# Fitting an antibody to the helical face of an acyl carrier protein

An exposed helix that mixes leucine and methionine with serine, asparagine and histidine poses a double problem: a binder has to cover the hydrocarbon without stranding the polar groups beside it. The target here, an acyl carrier protein from a Gemmatimonadales bacterium, presented such a surface, flanked by loops and neighbouring helices. Nothing was measured; all structures were predicted, and effects on binding were inferred from those models.

Target sequence: MGDESRISSRVRQLLAQVLDVPPDSIGPGFSADSTGGWTSLNHLMLVSQLESEFEVVFSNQEIGELTSFTAIIEALGRRLDAGT

Starting antibody Fv: VH: EVQLVESGGGLVQPGGSLRLSCAASGFTVSDAIMHWVRQAPGKGLEWVASIWPSKGRTYYADSVKGRFTISADTSKNTAYLQMNSLRAEDTAVYYCARTKLGTGRDAGINMDYWGQGTLVTVSS VL: DIQMTQSPSSLSASVGDRVTITCRASQSIISEVAWYQQKPGKAPKLLIYSDTNLQSGVPSRFSGSRSGTDFTLTISSLQPEDFATYYCQQVDVGSLIITFGQGTKVEIK

Co-folded model of the target and the binder:
């Protein structure tokens, strides 16, 4: 069973780890536009870790849209709810 | 240390095929994204294709999509570019390059090591 | 697709000059710029990665900067070994399309 607070916690941890930022700095407005260091390689590594962690496979179109904390949580929520 | 050696270039007629190889040493191709970048005589650099071997993901420039296939054999630590239906405009020096996988604020898609290049000439 | 507009296409300069080369992206997404130097008959060499970081072994007279979609390579005091062609490179994160600028040839005056 997926839990959005569990999803949010895991996404925050992965973002913090990949981007090397404090987890406390990651809130609803956190995005590639609002933070430095969200590079293309970091993005690919993040997406790869999301796919492993949540056992999903994103399309190339979706990968380009996973550019904020909120967008990632919403995309995972749709995928995991659809699979339950 | 890190070394990339391309081979397989040569003269080929339009419509023909060639397979390029990029033998890597000093790192494991599974820890990298491998790239092919070409340069036509007197022209600039043009990205051709990339492979992320550990994820099995491949990426192609529109100009070669459907004609070229990038692959890797991790047991031989080698990347390949199969080029089919070759055209005169594919004439170029073909470079192999790598991006080291990693994370952190400075990680990026950059090509820190390049091979010497192999010349492909597509000519009647 | 990202298109990189690199300028100038060529320039003539003297040893000791400050040289500035600019790339402008046609659209802005998750990306960073790398800069490469290429001498005739040689493979490109990475100079700058992630917009501003100097690659190991590259002299400190090279620097990179970013302002919005404008990316700049600066050589603070041109040296004889710096006469080469320079390329910027960017990537579109969604499609992983990698794009090089057209190149800037730096020639001795």
């Amino acid at each position: 069973m997926g839990d959005e607070s569990r999803i949010s916690s895991r996404v925050r941890q992965l973002l913090a780890q990949v981007l090397d930022v404090p987890p406390d700095s990651i809130g609803p407005g956190f995005s590639a536009d609002s933070t430095g260091g969200w590079t293309s390689l970091n993005h690919l590594m993040l997406v790869s870790q999301l796919e492993s962690e949540f056992e999903v496979v994103f399309s190339n179109q979706e990968i380009g849209e996973l550019t904020s904390f909120t967008a990632i949580i919403e995309a995972l929520g749709r995928r995991l709810d659809a699979g339950t | 240390e890190v070394q990339l050696v391309e081979s397989g270039g040569g003269l080929v007629q339009p419509g023909g095929s060639l397979r390029l190889s990029c033998a890597a040493s000093g790192f494991t191709v599974s820890d990298a994204i491998m790239h092919w970048v070409r340069q036509a005589p007197g022209k600039g650099l043009e990205w051709v294709a990339s492979i992320w071997p550990s994820k099995g993901r491949t990426y192609y420039a529109d100009s070669v999509k459907g004609r070229f296939t990038i692959s890797a054999d991790t047991s031989k630590n080698t990347a390949y570019l199969q080029m089919n239906s070759l055209r005169a405009e594919d004439t170029a020096v073909y470079y192999c390059a790598r991006t080291k996988l990693g994370t952190g604020r400075d990680a990026g898609i950059n090509m820190d090591y390049w091979g010497q290049g192999t010349l492909v000439t597509v000519s009647s | 697709d990202i298109q990189m507009t690199q300028s100038p296409s060529s320039l003539s300069a003297s040893v000791g000059d400050r040289v500035t080369i600019t790339c402008r992206a046609s659209q802005s997404i998750i990306s960073e710029v790398a800069w490469y130097q290429q001498k005739p008959g040689k493979a490109p060499k990475l100079l700058i990665y992630s917009d501003t970081n100097l690659q190991s072994g590259v002299p400190s007279r090279f620097s990179g900067s970013r302002s919005g979609t404008d990316f700049t390579l600066t050589i603070s005091s041109l040296q004889p070994e710096d006469f080469a062609t320079y390329y910027c490179q960017q990537v579109d994160v969604g499609s992983l399309i990698i794009t090089f600028g057209q190149g800037t040839k730096v020639e001795i005056k």

H: and L: mark the antibody's heavy and light chains, and residues without a prefix belong to the target. Numbering runs sequentially along each chain.

In the starting model, H:W52 lay against L44, M45 and S48, and H:R57 formed a salt bridge with E51. CDR-H3 reached across V18, T39, L41 and N42. On the light chain, L:E32 hydrogen-bonded to S40, while L:I30 nestled among A32, W38, T39, H43 and T67.

## The central helix and the N60 edge

The first mutant combined H:L101→D with L:V93→Y and was expected to hurt binding severely. H:L101 had grazed L41 and M45, and L:V93 had rested against S40 and H43. The mutant could not be placed reliably on the target, so its contacts were unknown. A carboxylate beside hydrocarbon, or a large ring in a valine's space, could each have been responsible. The starting design remained the running best.

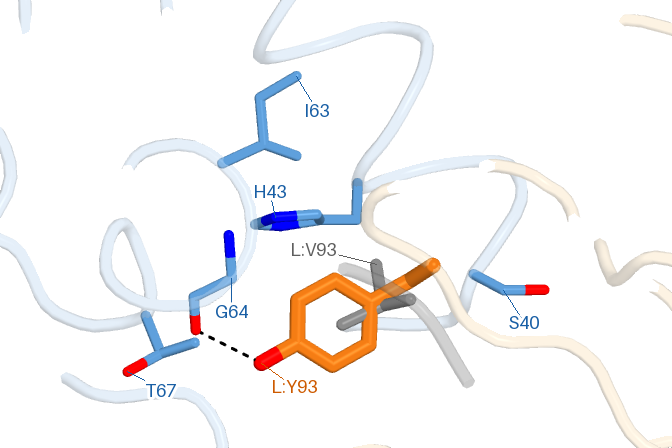
L:V93→Y near S40, H43 and I63, with the old side chain gray, the new one orange and target residues blue. These views use one predicted model apiece and draw its polar contacts as dashes; the text follows the consensus of the predictions, so the two can differ.

Together, H:I33→L, H:G102→V and L:L96→Y were expected to help. H:L33 settled against L44, which the isoleucine had only brushed, while H:V102 stayed at the fringe of L41 and M45. L:Y96 kept the leucine's contact with L44, reached I63, and hydrogen-bonded to H43 and the L44 backbone. Fuller coverage of L44 plausibly outweighed the loss of a hydrogen bond from H:K55 to S48, although no single change could be credited. This mutant became the running best.

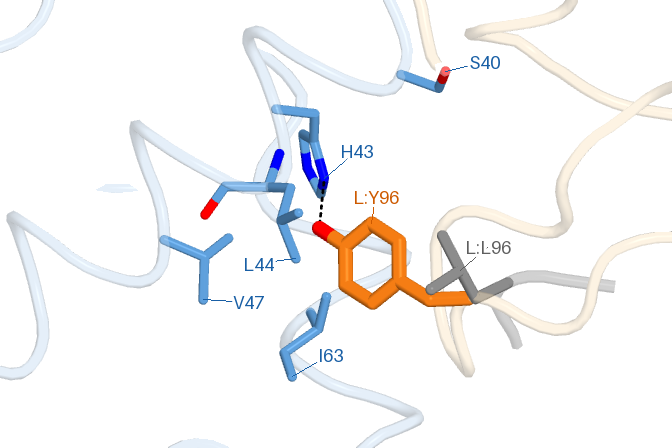
L:L96→Y beside target residues H43, L44 and I63.

H:D106→K with L:S95→W was also expected to help. Neither residue at H:106 made a steady contact at this stage. The tryptophan lay against N60, which serine had scarcely reached, and L:I29 gained contact with D33. A broad ring can cover a side-chain amide, though the charge reversal may also have mattered on this acidic target. Both changes were carried forward.

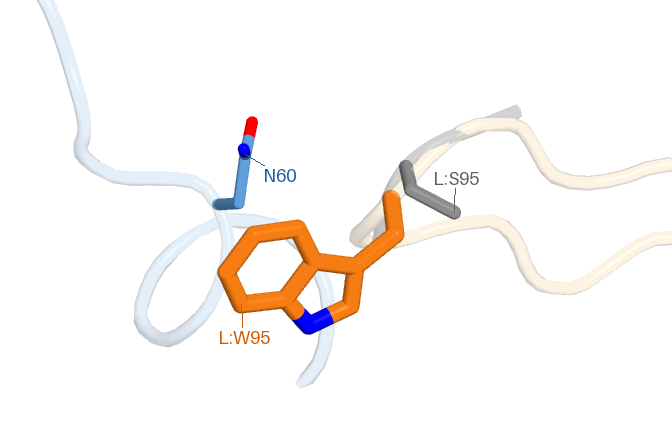
L:S95→W next to target N60.

## CDR-L1 and the loop around W38

Pairing H:K55→L with L:I30→W was expected to hurt badly. H:55 remained marginal to S48, whereas L:W30 kept contact with A32, W38, H43 and T67 but lost T39. That modest difference did not readily explain so large a setback, though a rigid indole may have fitted the hollow less well than isoleucine. Neither change was kept.

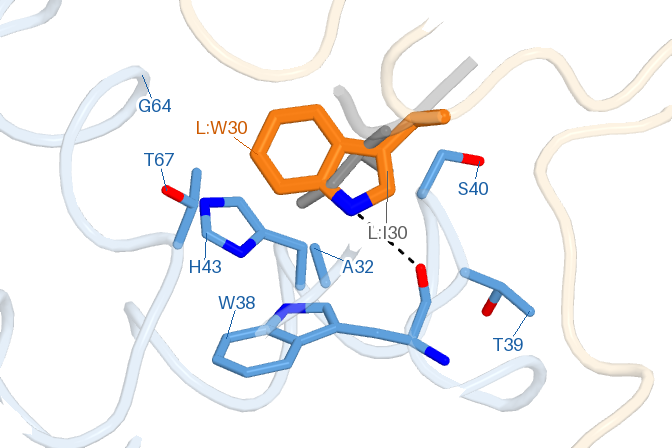
L:I30→W among A32, W38, T39, H43 and T67.

H:N110→S with L:I30→S was likewise expected to do considerable harm. H:110 had no steady contact in either form, but L:S30 retained only A32. The binder shifted, H:R105 left G37, H:I109 lost its backbone hydrogen bond to S40, and L:E32 no longer sat snugly against that serine. The isoleucine may therefore have helped to position the whole Fv. The running best stood.

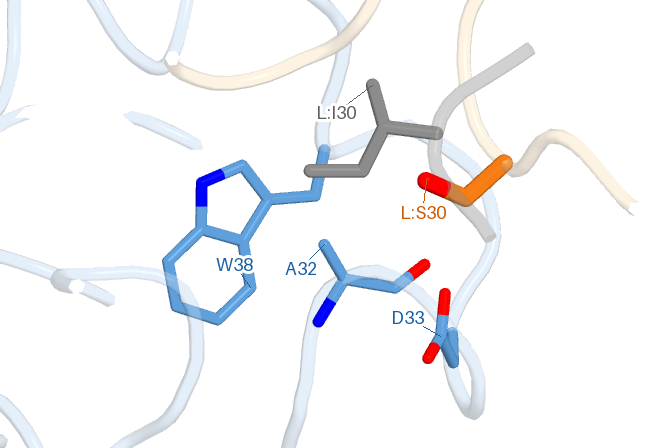
L:I30→S near A32, D33 and W38, with the old binder laid onto the new pose.

The next mutant, L:E32→W with L:W95→S, was expected to hurt heavily. The glutamate had hydrogen-bonded to both the side chain and backbone of S40; tryptophan gave up those bonds and lay against G36 and T39. L:I30 lost W38 and T39, L:I29 lost D33, and L:S95 hardly reached N60. An indole cannot accept hydrogen bonds as a carboxylate does, which probably contributed, but both sites had been weakened at once. The pair was dropped.

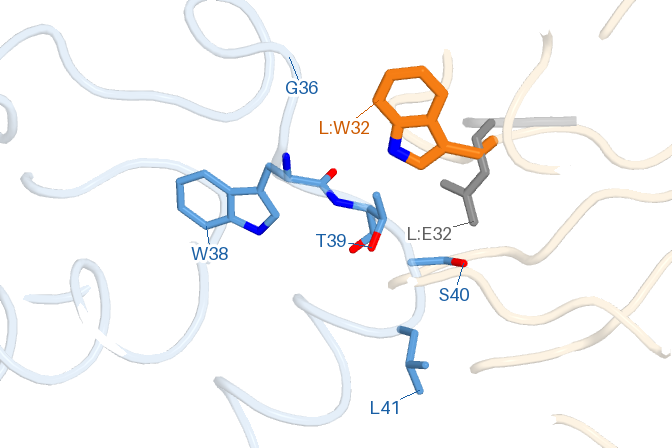
L:E32→W beside G36, T39 and S40.

For H:W52→L, H:A107→S and L:I30→N, the expected effect was to hurt. H:L52 held L44 but relinquished M45 and S48. L:N30 touched only A32, hydrogen-bonding to its backbone, and H:S107 bonded to T39 and N42. H:K55 gained contact with S48 and H:R57 with I63 and the F58 backbone, but the H:R105–G37, H:I109–S40 backbone and L:W95–N60 interactions disappeared. New polar bonds apparently did not repay the lost nonpolar coverage, and the mutant was set aside.

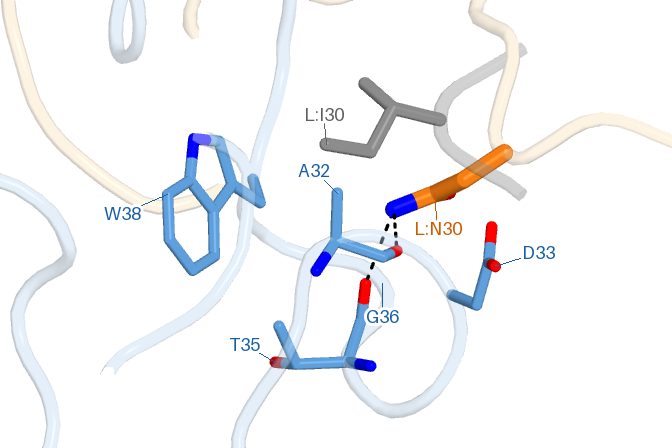
L:I30→N near A32, D33 and W38, with the old binder laid onto the new pose.

## CDR-L3 and the N60–G64 helix

L:G94→D and L:W95→I were jointly expected to hurt. Aspartate merely skimmed N60 and G64, adding charge without an evident partner. Isoleucine made only glancing contact with N60, suggesting that hydrophobicity could not replace tryptophan's reach. The running best was unchanged.

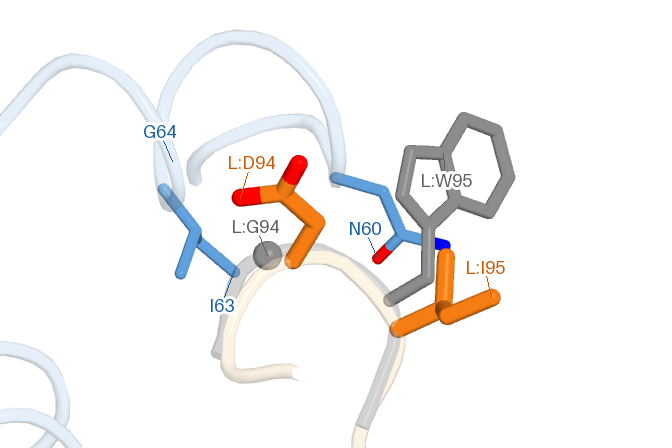
L:W95→I and L:G94→D opposite N60, I63 and G64.

Combining H:T103→L, L:V93→S and L:G94→H was expected to hurt as well. H:L103 made firmer contact with M45, and L:H94 with G64. However, L:S93 kept H43 while losing S40, and L:E32 lost T39. Loosening around S40 may have cost more than the peripheral gains returned, or the loop may have needed its flexible glycine. None of these changes was retained.

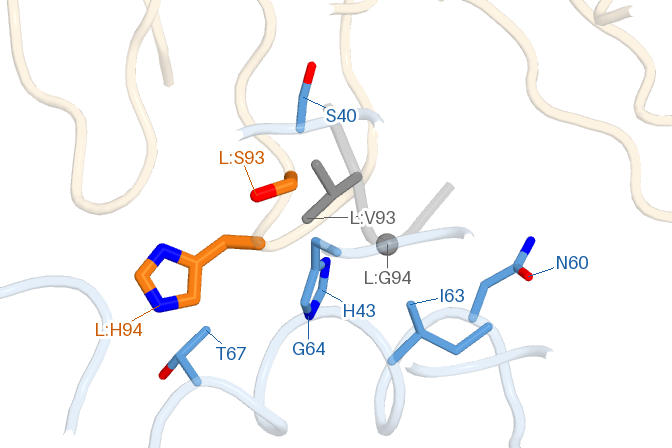
L:V93→S and L:G94→H near S40, H43 and G64.

The mutant carrying H:V102→T, L:I29→V and L:W95→D was expected to hurt binding. H:T102 remained peripheral, near L41 and N42, and L:V29 exchanged A32 and D33 for T67. L:D95 had no steady contact at all. Like serine and isoleucine, it failed to cover N60, although its companions may have shared the cost. The running best stayed in place.

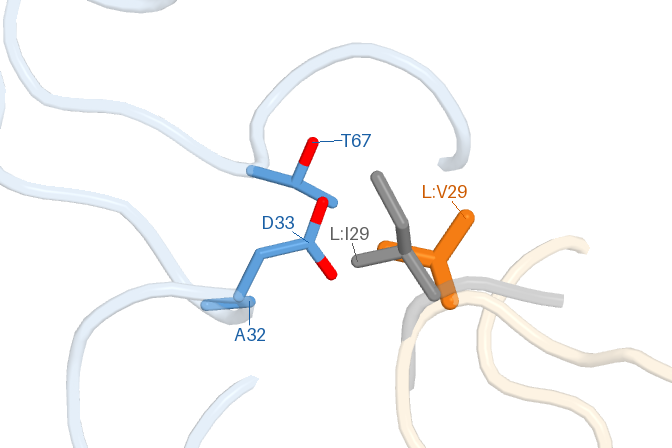
L:I29→V near A32, D33 and T67.

## CDR-H3 from V18 to M45

Two threonine replacements, H:T99→I and H:T103→I, were expected to help. H:I99 met L41, where threonine had made no steady contact, while H:I103 lightly touched Q17 and V18 as well as M45. H:L101 now pressed against L41 and M45, and the backbone hydrogen bond to N42 passed from H:G104 to H:R105, which left G37. Isoleucine keeps threonine's β-branching without its hydroxyl, so the loop probably matched this nonpolar patch better. This became the running best.

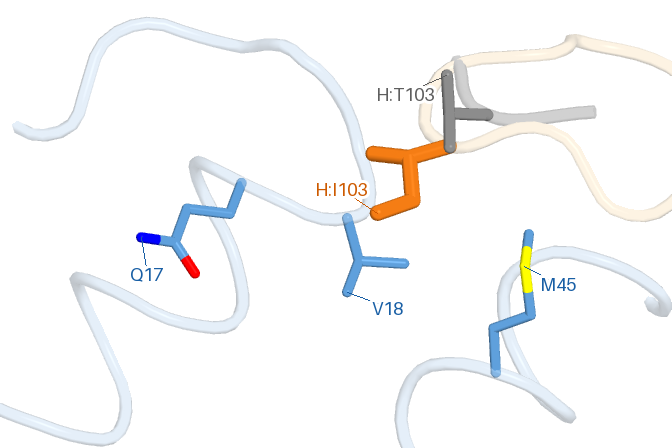
H:T103→I beside Q17, V18 and M45.

Introducing H:K106→I, H:A107→W and H:I109→W was expected to hurt greatly. In the running best, H:K106 now touched G37 and hydrogen-bonded to the L19 backbone. The backbones of H:A107 and H:I109 bonded to T39 and S40 respectively, and H:I109 also covered S40, L41 and L44. No dependable binding arrangement emerged for the mutant, perhaps because two indoles overcrowded a close-fitting segment. It was discarded.

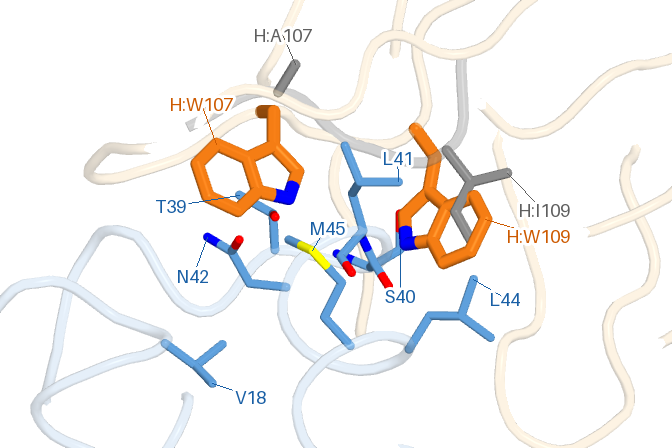
H:I109→W and H:A107→W near T39, S40, L41 and L44, with the mutant laid onto the earlier design's pose.

H:A107→P, H:G108→P and L:V91→M were expected to hurt sharply. H:P108 and L:M91 both gained close contact with L41, but H:P107 lost the bond to T39. The binder moved, forming H:K55–S48, L:D92–S40 and L:V93–T39 interactions while losing H:L101's contact with L41 and the backbone bonds from H:R105 to N42 and H:I109 to S40. Proline lacks an amide hydrogen and restricts the backbone, so the loop may have been unable to keep its shape. The running best was retained.

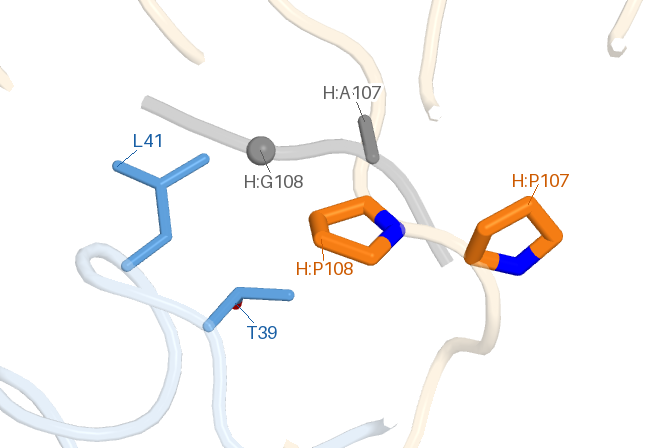
H:G108→P and H:A107→P beside T39 and L41, with the old binder laid onto the new pose.

Substantial harm was expected from H:G104→D, H:R105→Y and L:G94→L. H:Y105 preserved the backbone bond to N42 and reached D20, and L:L94 rested on G64. H:D104, however, lost glycine's main-chain hydrogen bond with V18 and only brushed N42. That close approach may have depended on having no side chain, and the charge shift also ill suited the acidic D20 nearby. These changes were not adopted.

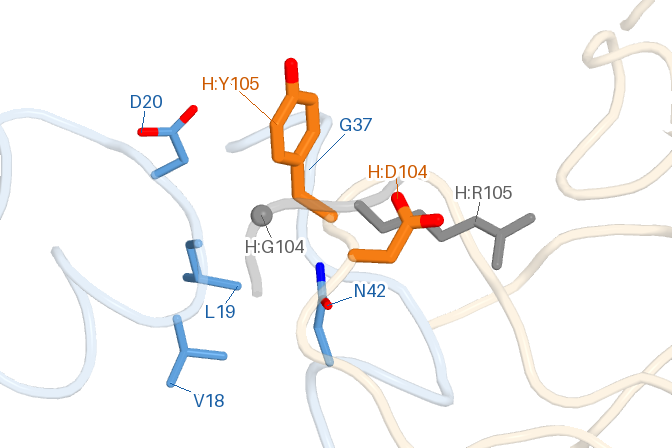
H:R105→Y and H:G104→D near V18, D20 and N42.

## The S40 hydrogen bonds

L:I29→L with L:E32→K was expected to hurt profoundly. L:I29 had no steady contact in the running best, whereas L:E32 still hydrogen-bonded to the side chain and backbone of S40. The prediction left the mutant's placement uncertain. Lysine, like tryptophan, could not supply the glutamate's acceptor oxygens, making it the likelier cause, though it was not tested alone. The running best was unaltered.

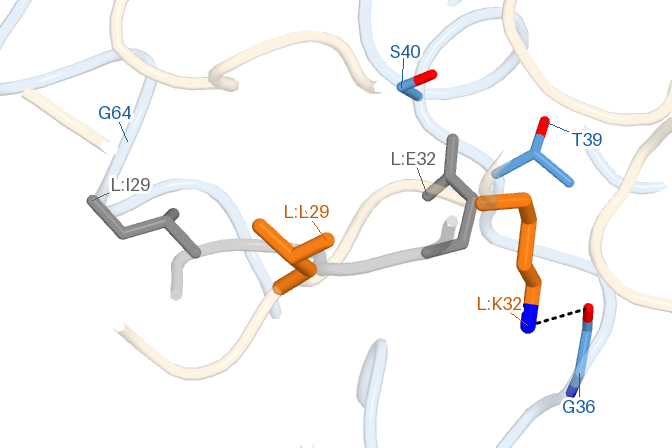
L:E32→K and L:I29→L with G36, T39, S40 and G64.

## The whole interface

The best design overall carried H:I33→L, H:T99→I, H:G102→V, H:T103→I, H:D106→K, L:S95→W and L:L96→Y. Its interface was modelled with confidence, and these changes together were expected to help binding greatly relative to the start.

Final Fv: VH: EVQLVESGGGLVQPGGSLRLSCAASGFTVSDALMHWVRQAPGKGLEWVASIWPSKGRTYYADSVKGRFTISADTSKNTAYLQMNSLRAEDTAVYYCARIKLVIGRKAGINMDYWGQGTLVTVSS VL: DIQMTQSPSSLSASVGDRVTITCRASQSIISEVAWYQQKPGKAPKLLIYSDTNLQSGVPSRFSGSRSGTDFTLTISSLQPEDFATYYCQQVDVGWYIITFGQGTKVEIK

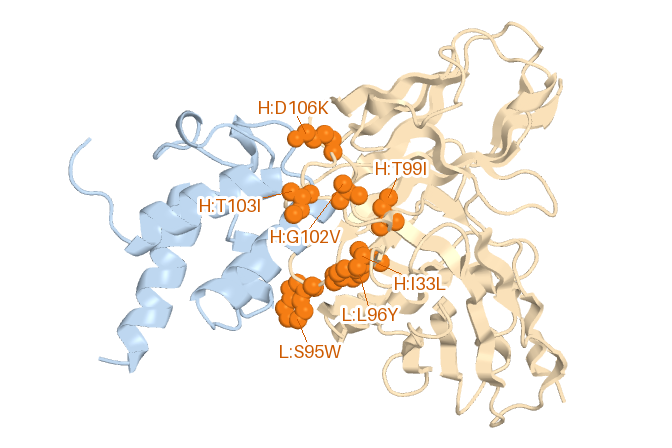
The final complex, with the target pale blue, the binder pale orange and side chains that differ from the start as orange spheres.

Because changes always came in groups, preferences at individual positions remained inferences. The predictions favored nonpolar coverage of L41, L44 and M45, using aliphatic side chains at H:33, H:99, H:101 and H:109 and aromatics at H:52 and L:96. The tyrosine's early hydrogen bonds were absent from the final model, but its L44 contact persisted. At the edges, the models favored a broad ring at L:95 against N60 and retained the H:R57 salt bridge to E51.

Around S40, the predictions favored a hydrogen-bond acceptor at L:32, compact valines at L:91 and L:93, and a medium-sized branched side chain at L:30 for the W38–H43 hollow. They also favored a CDR-H3 whose backbone could reach V18, T39, S40 and N42, with glycine at H:104 and small residues at H:107 and H:108. They argued against bulk or proline at H:107–109, acidic residues facing the nonpolar patch, replacement of L:G94, and any trade of the L:I30 or L:E32 interactions for contacts on the periphery.